A methionine set in a helix lies at the centre of this site on the bacterial phosphotransferase protein HPr, with an isoleucine, a phenylalanine and two serines nearby. The binder is an antibody Fv.

Target: MTTEKILLASVNDVKDFVSAVTTANCDIDIAADRYVIDAKSIMGIFSLDLSKPLELRINSSDANEVDAVRQKISKFIIKD

Starting design: VH: QVQLVESGPGRVKPSQTLSLTCTVSGDSSSSRRDAENWIRQPAGKELEWIGRIFERTGRVYNPSLKSRVTISVDRSKNEFSLTLNSVTAADTAVYFCGRWNDWKLTNYWGQGTLVTVSS VL: AIQMTQSPSTLSASVGDRVTITCRASQDTDLFLAWYQQKPGKAPKLLIYDVSYLQSGVPTRFSGSGSGTEFTLTISSLQPDDFASYYCQQIGRYTTFGRGTKVEIK

Computed backbone of the complex, before any changes:
């Protein structure tokens, strides 16, 4: 399992993010506080507090698959 | 086919608690991407979204109702429910339950149930 | 929260007319926006999702457009089955409906 810190600051960020992760074959989750949701669910993401950075979890042991996901969502990845 | 049916008392006295249950039948399994919603509509007025529950993300409520509302789910009974505390005549409406997602795989509504708040 | 201003509130039209209904959002943002049809005593029926995508089984005379804060539902040639109320819905953390537009026979 690979983790990234992301920020989804707008409705368009959410639309673009979900479109990107939906193409992945692996399970992808977002963790926020005590909640874990399916990253491929717009309704799930809108149920989170989006004012804060979120933890993205890429559930794959295939390095190529992980890199493909990371590349598609790179603009949402933050440092901190 | 999936069907949603609201059930509960048709009349509730002021200051009491309104409780409704939505029973889901004909169930193909709920997707991780579906949300269970409650919506209401006073006679001749606009639709008002009450809130939703998303199994893993918890509950989101309309800010105007948040202090009085609870939505819960019972997966073993294929049900979800609405509780609205301290009702007044302004809470008289037709109440709908719904199961939706943004990718258009599901958008199901119940037929609605009238709840009248009166003495 | 985002408020939706829907206009007109009531519209009189004849079969064959082109009908346009407008929703304006209180904030200048792109939205997940849907359109619903509702007949008396019935639940709303989804027509259009994500501004312009037609729900399966909805006639092609219905179309949606818009961006930013202004969105429209168009019925290109009104049919007898189209006399109903229409609602826009924005979807985000909170969901907001417009006040509705009743389309009546002229």
């Amino acid at each position: 399992m690979t983790t990234e810190k992301i920020l989804l600051a707008s409705v368009n960020d959410v639309k673009d993010f979900v479109s990107a992760v939906t193409t992945a074959n692996c399970d992808i989750d977002i963790a926020a506080d005590r909640y874990v949701i399916d990253a491929k669910s717009i309704m799930g993401i809108f149920s989170l507090d989006l004012s804060k950075p979120l933890e993205l979890r890429i559930n794959s042991s295939d390095a190529n698959e992980v890199d493909a996901v990371r590349q598609k969502i790179s603009k949402f990845i933050i440092k901190d | 086919q999936v069907q949603l049916v609201e059930s509960g008392p048709g009349r509730v006295k002021p200051s009491q608690t309104l409780s409704l249950t939505c029973t889901v039948s004909g169930d193909s399994s709920s997707s991780r991407r579906d949300a269970e919603n409650w919506i209401r509509q006073p006679a001749g007025k606009e639709l008002e979204w009450i809130g939703r529950i998303f199994e893993r993300t918890g509950r989101v409520y309309n800010p105007s109702l948040k202090s009085r509302v609870t939505i819960s789910v019972d997966r073993s009974k294929n049900e979800f429910s609405l509780t609205l505390n301290s009702v007044t005549a302004a809470d008289t409406a037709v109440y709908f339950c719904g199961r939706w997602n943004d990718w258009k795989l599901t958008n199901y509504w119940g037929q609605g149930t009238l709840v009248t708040v009166s003495s | 929260a985002i408020q939706m201003t829907q206009s007109p509130s009531t519209l009189s039209a004849s079969v064959g007319d082109r009908v346009t209904i407008t929703c304006r959002a209180s904030q200048d943002t792109d939205l997940f926006l849907a359109w619903y049809q509702q007949k008396p005593g019935k639940a709303p029926k989804l027509l259009i999702y994500d501004v312009s995508y037609l729900q399966s089984g909805v006639p092609t005379r219905f179309s949606g457009s818009g961006s930013g804060t202004e969105f429209t539902l168009t019925i290109s040639s009104l049919q007898p089955d189209d006399f109903a109320s229409y609602y826009c819905q924005q979807i985000g953390r909170y969901t907001t409906f417009g006040r509705g537009t009743k389309v009546e026979i002229k």

All structures and outcomes here come from computation, not experiment. H: and L: mark the antibody's heavy and light chains, each numbered sequentially, and unprefixed residues belong to the target. Each candidate is built on, and compared with, the best design so far.

What do H:R33H, H:R56G and H:D102E do to the starting design? In CDR-H1, H:R33 forms a salt bridge with D38 but lies near the like-charged K40. H:D102 in CDR-H3 rests against I42, while H:R56 has no lasting contact.

Prediction: Computed binding goes up, and all three changes are kept. Both H:H33 and H:E102 hydrogen-bond to S41, and the glutamate also bonds to the backbone of I42 and M43. H:R32 takes over the bridge to D38. Longer reach from the acid and less repulsion near K40 may both help.

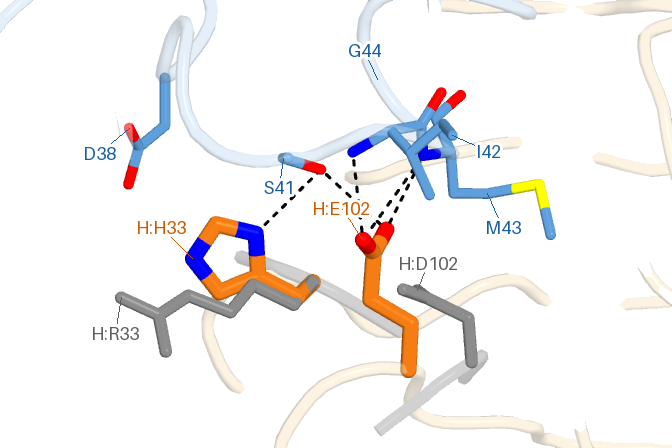
H:D102E and H:R33H are overlaid near D38, S41, I42 and M43, with old side chains gray, new ones orange and target residues blue. Dashes in these pictures mark polar contacts in a single prediction; only those that persist from model to model count as bonds in the text.

How do H:R52V, H:V60L, L:G92F and L:R93M fare? In CDR-H2, H:R52 touches M43 and hydrogen-bonds to S47, which H:V60 also contacts. In CDR-L3, L:G92 grazes F46 and L:R93 bonds to the backbone of F46 and L48.

Prediction: The predicted effect is negative. The pose shifts, and the new leucine, phenylalanine and methionine find nonpolar contacts. These probably cannot repay the hydrogen bonds lost with both arginines.

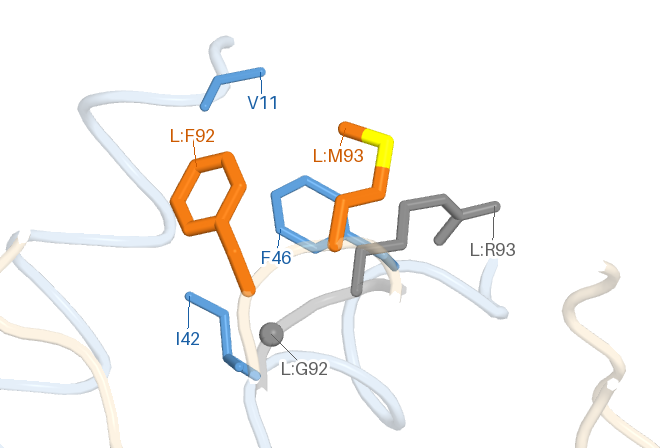
L:R93M and L:G92F are overlaid near V11, I42 and F46.

What about H:T57S, L:D30I, L:L31E and L:R93N? H:T57 lies against Y35, the two CDR-L1 residues skim K15, and L:R93 bonds to the target backbone.

Prediction: Computed binding drops sharply. No reliable pose emerges, so contacts cannot explain the loss.

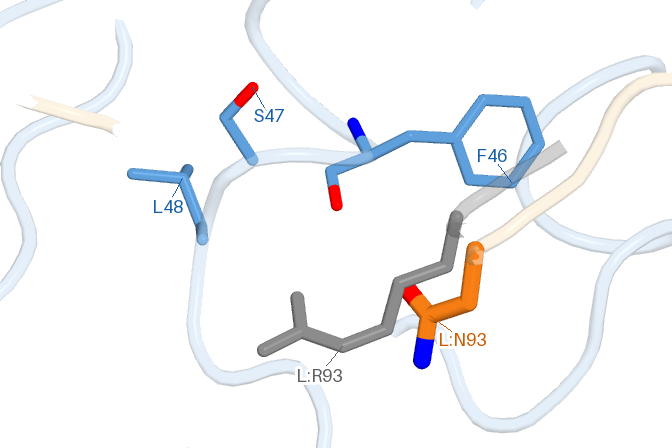
L:R93N is shown with F46, S47 and L48.

What follows from H:T57A, H:V60T, L:D30N and L:F32H? The heavy-chain pair touch Y35 and S47 respectively, L:D30 brushes N12 and K15, and L:F32 covers I42 and F46.

Prediction: This candidate is predicted to impair binding. Its pose is uncertain, so a mismatch between polar histidine and the nonpolar patch is only a guess.

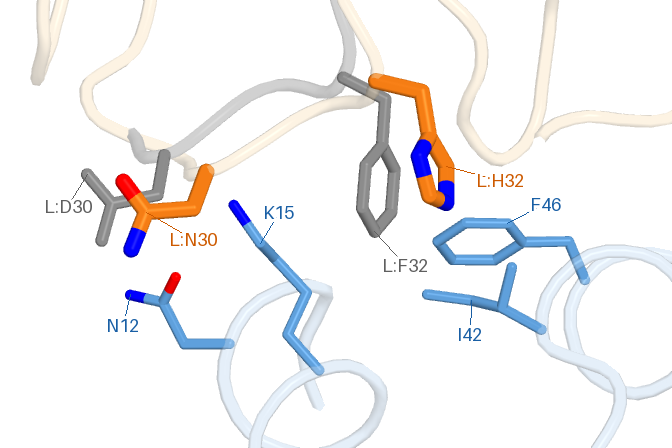
L:F32H and L:D30N are laid onto the earlier pose beside N12, K15, I42 and F46.

What happens with H:A35V, H:F54L and H:G58P? H:A35 has no stable contact, H:F54 spans M43, G44 and S47, and H:G58 just reaches S47.

Prediction: Computed binding rises sharply, and these changes carry forward. H:V35 and H:L54 both meet M43, while H:P58 sits against Y35 and S47. Modest aliphatic groups plausibly suit the flexible methionine, and proline may steady the loop, though their shares cannot be separated.

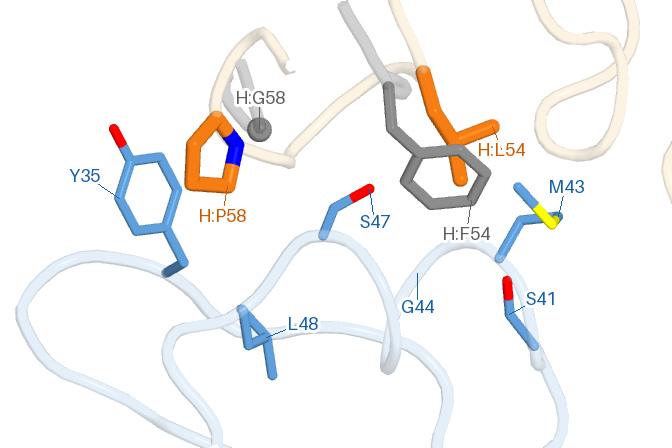
H:F54L and H:G58P appear with Y35, M43, G44 and S47.

How does the design take H:R52H, H:P58Y, H:E102D and L:D28E? H:R52 contacts M43 and S47, H:P58 touches Y35 and S47, and H:E102 bonds to S41 and the adjacent backbone. L:D28 has no steady partner.

Prediction: The predicted effect is strongly negative. The shorter acid keeps the backbone bonds but loses S41, and neither H:H52 nor H:L54 rests on M43. These losses may outweigh the tyrosine's added contacts.

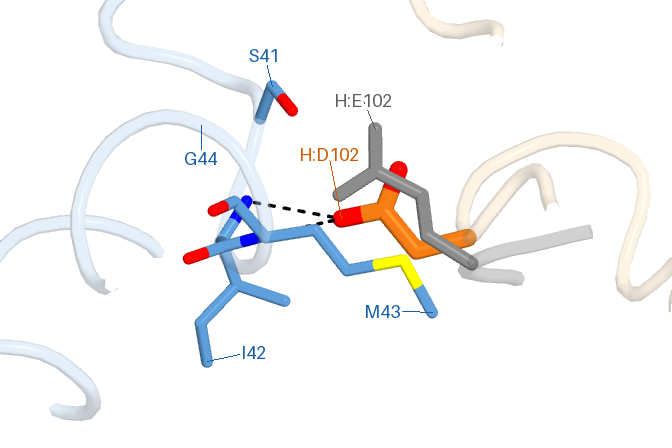
H:E102D is shown beside S41, I42 and M43.

What if the changes are H:V35Q, H:R52Y and L:F32Y? Both heavy-chain residues touch M43, H:R52 also bonds to S47, and L:F32 lies over K15, I42 and F46.

Prediction: Computed binding goes down. M43 stays in contact, but H:Y52 bonds to its backbone instead of to S47, and L:Y32 comes away from the target. Either loss could be responsible.

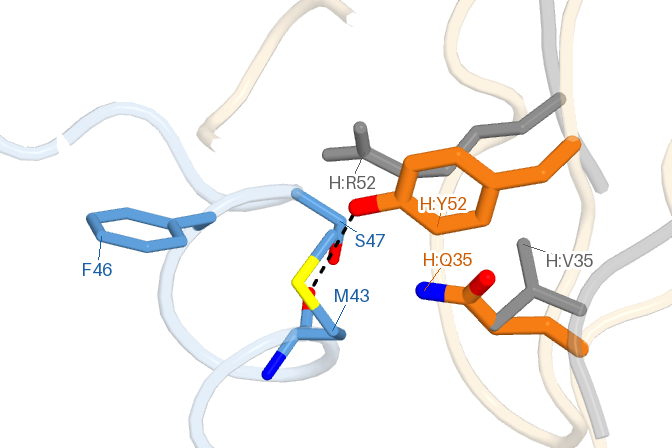
H:R52Y and H:V35Q appear with M43, F46 and S47.

Where do H:H33T, L:D30Q, L:G92F and L:R93V lead? H:H33 touches S41, the L:D30 backbone bonds to K15, L:G92 grazes M43 and F46, and L:R93 bonds to the backbone from F46 to L48.

Prediction: They are predicted to impair binding greatly. L:F92 reaches V11 and F46, but the K15 bond disappears and L:V93 has no lasting contact. Valine's side chain cannot donate hydrogen bonds, which likely contributes.

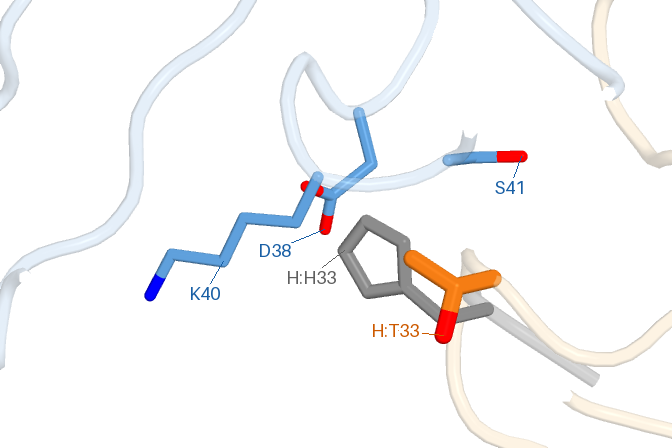
H:H33T is overlaid near D38, K40 and S41.

What comes of H:L54I, L:D28G and L:L31G? H:L54 rests on M43 and L:L31 on K15, while L:D28 has no regular contact.

Prediction: The effect on modelled binding is negative. Isoleucine still meets M43, but L:G31 only skims V11 and K15. Lost packing on the lysine, or a looser loop with two new glycines, may be the cost.

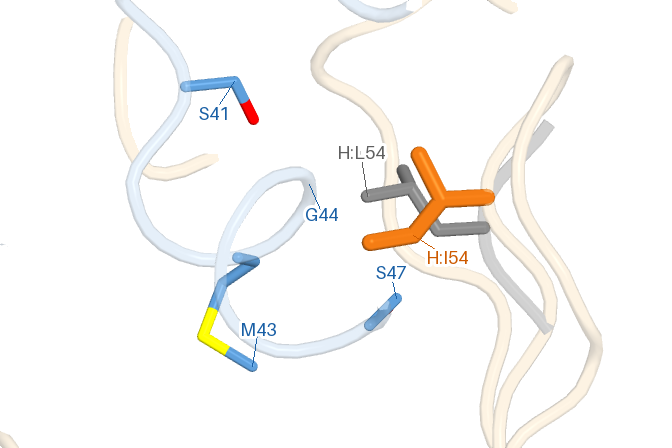
H:L54I is shown with S41, M43, G44 and S47.

And H:R52I, H:L54Y, L:D28E and L:D30A? Both heavy-chain residues touch M43, with H:R52 also bonding to S47. Of the two aspartates, only L:D30 engages the target, through its backbone.

Prediction: Computed binding falls steeply. L:A30 preserves the backbone bond to K15, but H:I52 hardly reaches M43, and H:Y54 contacts S41 and G44 instead. Rearranged packing around the methionine is a plausible cause.

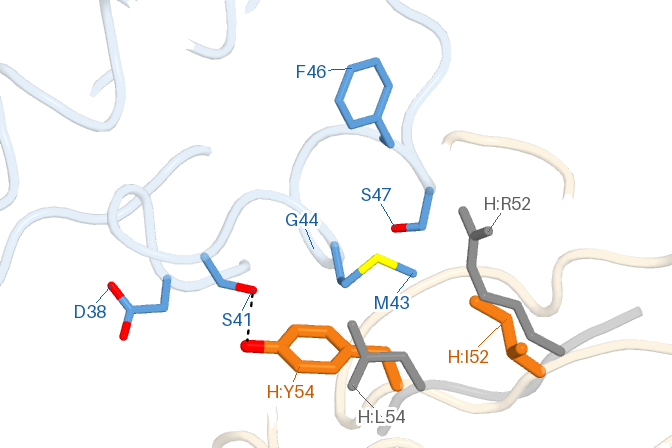
H:L54Y and H:R52I appear beside S41, M43, G44 and S47.

What is expected of H:V35F, H:L54I and H:V60S? The first two positions flank M43, and H:V60 leans on S47.

Prediction: A large negative effect is predicted. M43 keeps both neighbours, but H:S60 scarcely meets S47 and H:P58 loses it. Thinner cover over S47, perhaps with crowding from the phenylalanine, may explain this.

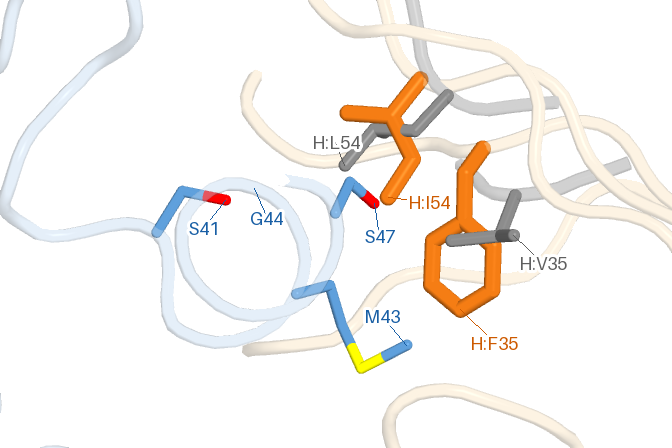
H:L54I and H:V35F are shown near M43, G44 and S47.

How do H:P58H, L:L31V and L:G92S compare? H:P58 contacts Y35 and S47, L:L31 contacts K15, and L:G92 brushes M43 and F46.

Prediction: Computed binding goes far down. H:H58 trades S47 for I37, L:V31 moves to V11, and L:S92 meets F46. H:R52 and H:T57 also lose S47 and H:L54 loses M43, suggesting that proline helps position the whole CDR-H2 loop.

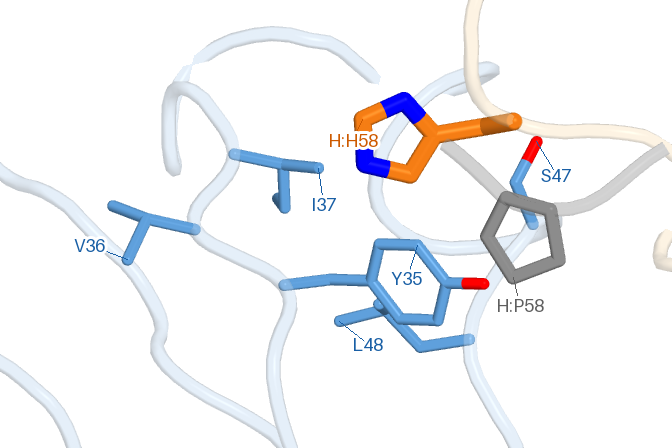
H:P58H appears with Y35, I37 and S47.

What results from H:R52D, H:E102D and L:D28E? H:R52 holds M43 and S47, H:E102 bonds to S41 and the backbone of I42 and M43, and L:D28 lacks a steady contact.

Prediction: This set is predicted to impair binding severely. H:D52 loses the target and H:D102 merely grazes I42. Two hydrogen-bonding anchors are gone, and a salt bridge gained between L:D50 and K15 apparently cannot compensate.

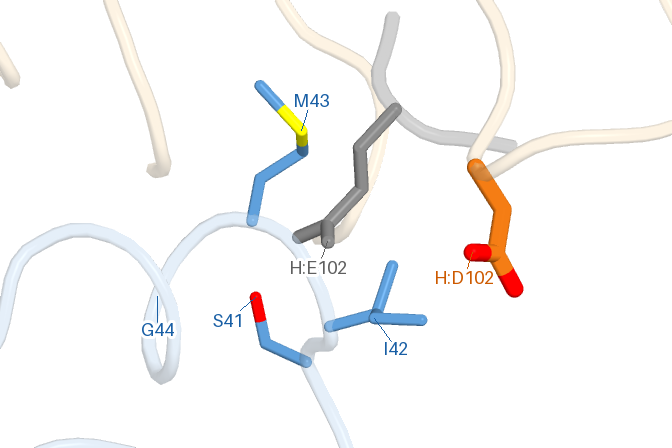
H:E102D is drawn with S41, I42, M43 and G44.

What do H:S29V, H:L105H, L:T29V and L:G92V bring? Neither heavy-chain residue has a stable contact. L:T29 lightly touches K15, as L:G92 does M43 and F46.

Prediction: The predicted effect is positive, and this becomes the best design so far. L:V92 settles against V11 and F46, L:D28 reaches V11, and H:W103 gains D38 and K40. Valine may fill a nonpolar gap, although the other three changes could contribute.

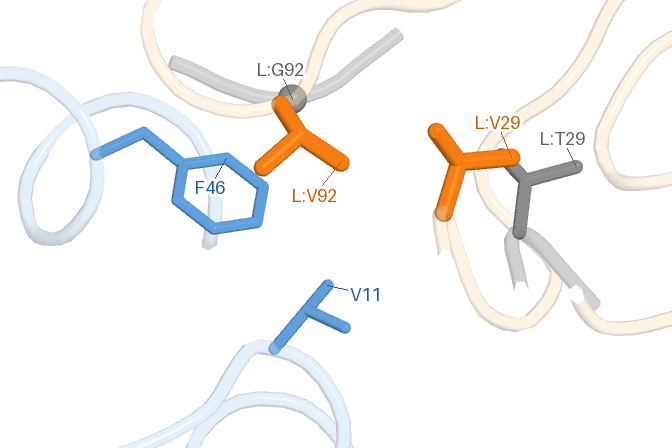
L:G92V and L:T29V are shown beside V11 and F46.

How about H:R52F, H:L54A, L:F32L and L:V92T? The heavy-chain pair touch M43, and H:R52 bonds to S47. The light-chain pair share V11 and F46, with L:F32 also covering K15 and I42.

Prediction: Computed binding goes down a long way. H:F52 cannot hydrogen-bond to S47, H:A54 falls short of M43, and L:L32 loses V11, while L:T92 keeps valine's contacts. The losses probably add up.

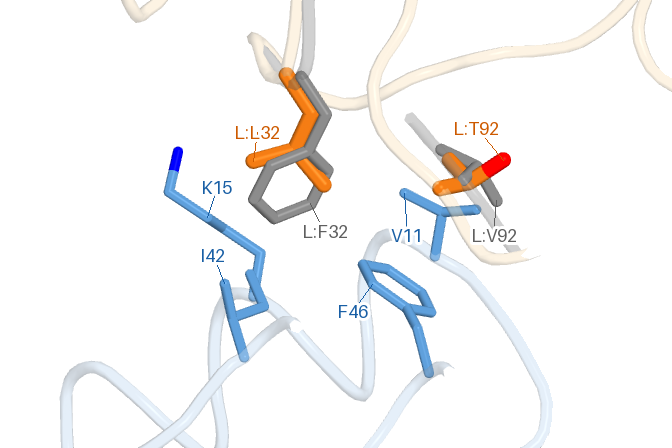
L:F32L and L:V92T appear with V11, K15, I42 and F46.

What is the effect of H:R32H, H:V35W and L:F32Y? H:R32 grazes D38, H:V35 touches M43, and L:F32 spans V11, K15, I42 and F46.

Prediction: These changes are predicted to impair binding. Tyrosine retains the ring's contacts, H:W35 meets M43 and G44, and neither H:H32 nor H:W103 holds D38. Tryptophan may be too bulky beside M43, but the contacts give no clear explanation.

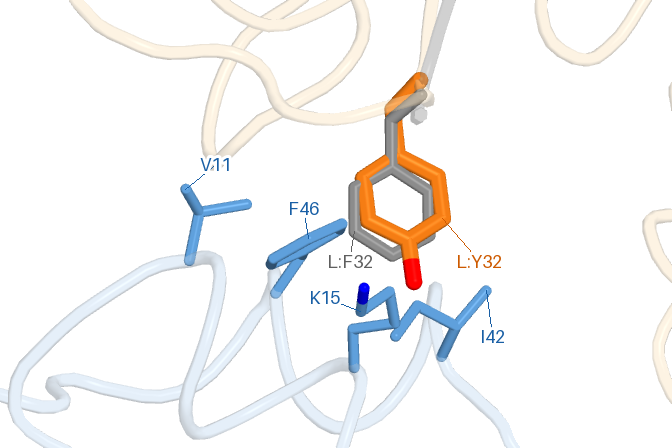
L:F32Y is shown with V11, K15, I42 and F46.

What happens with H:W103L, L:D30S and L:R93K? H:W103 lies against D38 and K40, L:D30 touches V11 and K15 and bonds to N12, and L:R93 bonds to the L48 backbone.

Prediction: Computed binding is essentially unchanged, and the candidate is not adopted. Serine keeps the N12 bond, but H:L103 loses contact and L:K93 only brushes F46. New bonds from H:R32 and H:G56 to the backbone of I37 and V36 may offset this.

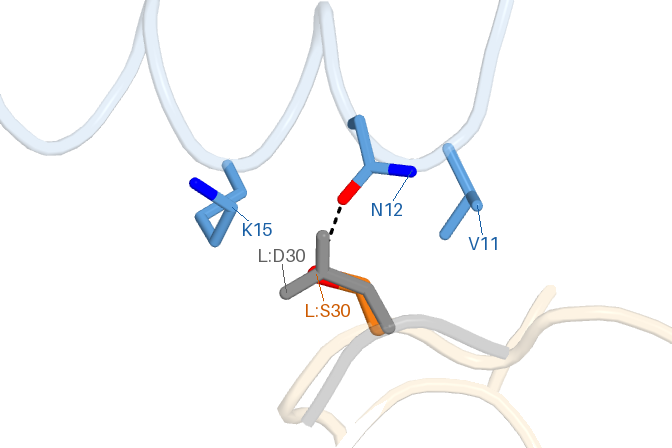
L:D30S appears beside V11, N12 and K15.

The best design overall carries H:S29V, H:R33H, H:A35V, H:F54L, H:R56G, H:G58P, H:D102E, H:L105H, L:T29V and L:G92V. Its interface is modelled with confidence, and its predicted binding is far better than at the start.

Final design: VH: QVQLVESGPGRVKPSQTLSLTCTVSGDSVSSRHDVENWIRQPAGKELEWIGRILEGTPRVYNPSLKSRVTISVDRSKNEFSLTLNSVTAADTAVYFCGRWNEWKHTNYWGQGTLVTVSS VL: AIQMTQSPSTLSASVGDRVTITCRASQDVDLFLAWYQQKPGKAPKLLIYDVSYLQSGVPTRFSGSGSGTEFTLTISSLQPDDFASYYCQQIVRYTTFGRGTKVEIK

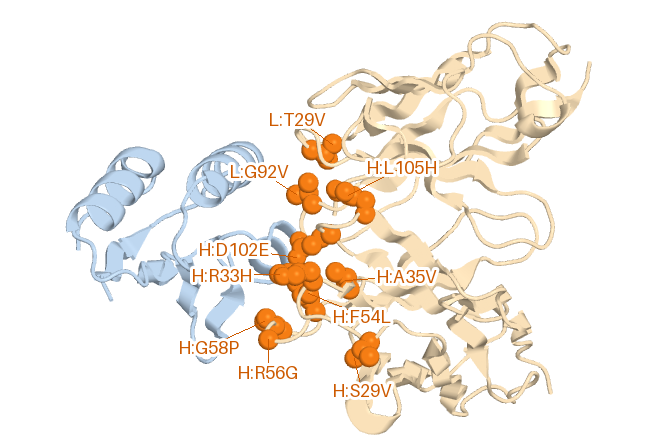
The final complex shows the target in pale blue and the binder in pale orange, with changed side chains as orange spheres.

What does this target want from a binder? Because the changes come in groups, each preference is an inference. The predictions favor surrounding M43 with moderate aliphatic side chains at H:V35, H:L54 and L:I91, and covering V11 and F46 with L:F32 and L:V92. They also favor long polar side chains as anchors: H:E102 for S41 and the neighbouring backbone, H:R52 for S47, and L:R93 for the L48 backbone, though lysine is tolerated there in one combination. H:P58 suits the surface at Y35 and S47.

The predictions disfavor replacing H:R52, shortening H:E102, putting aromatic rings in place of H:V35, H:L54 or H:P58, altering L:F32, and removing the positive charge of L:R93.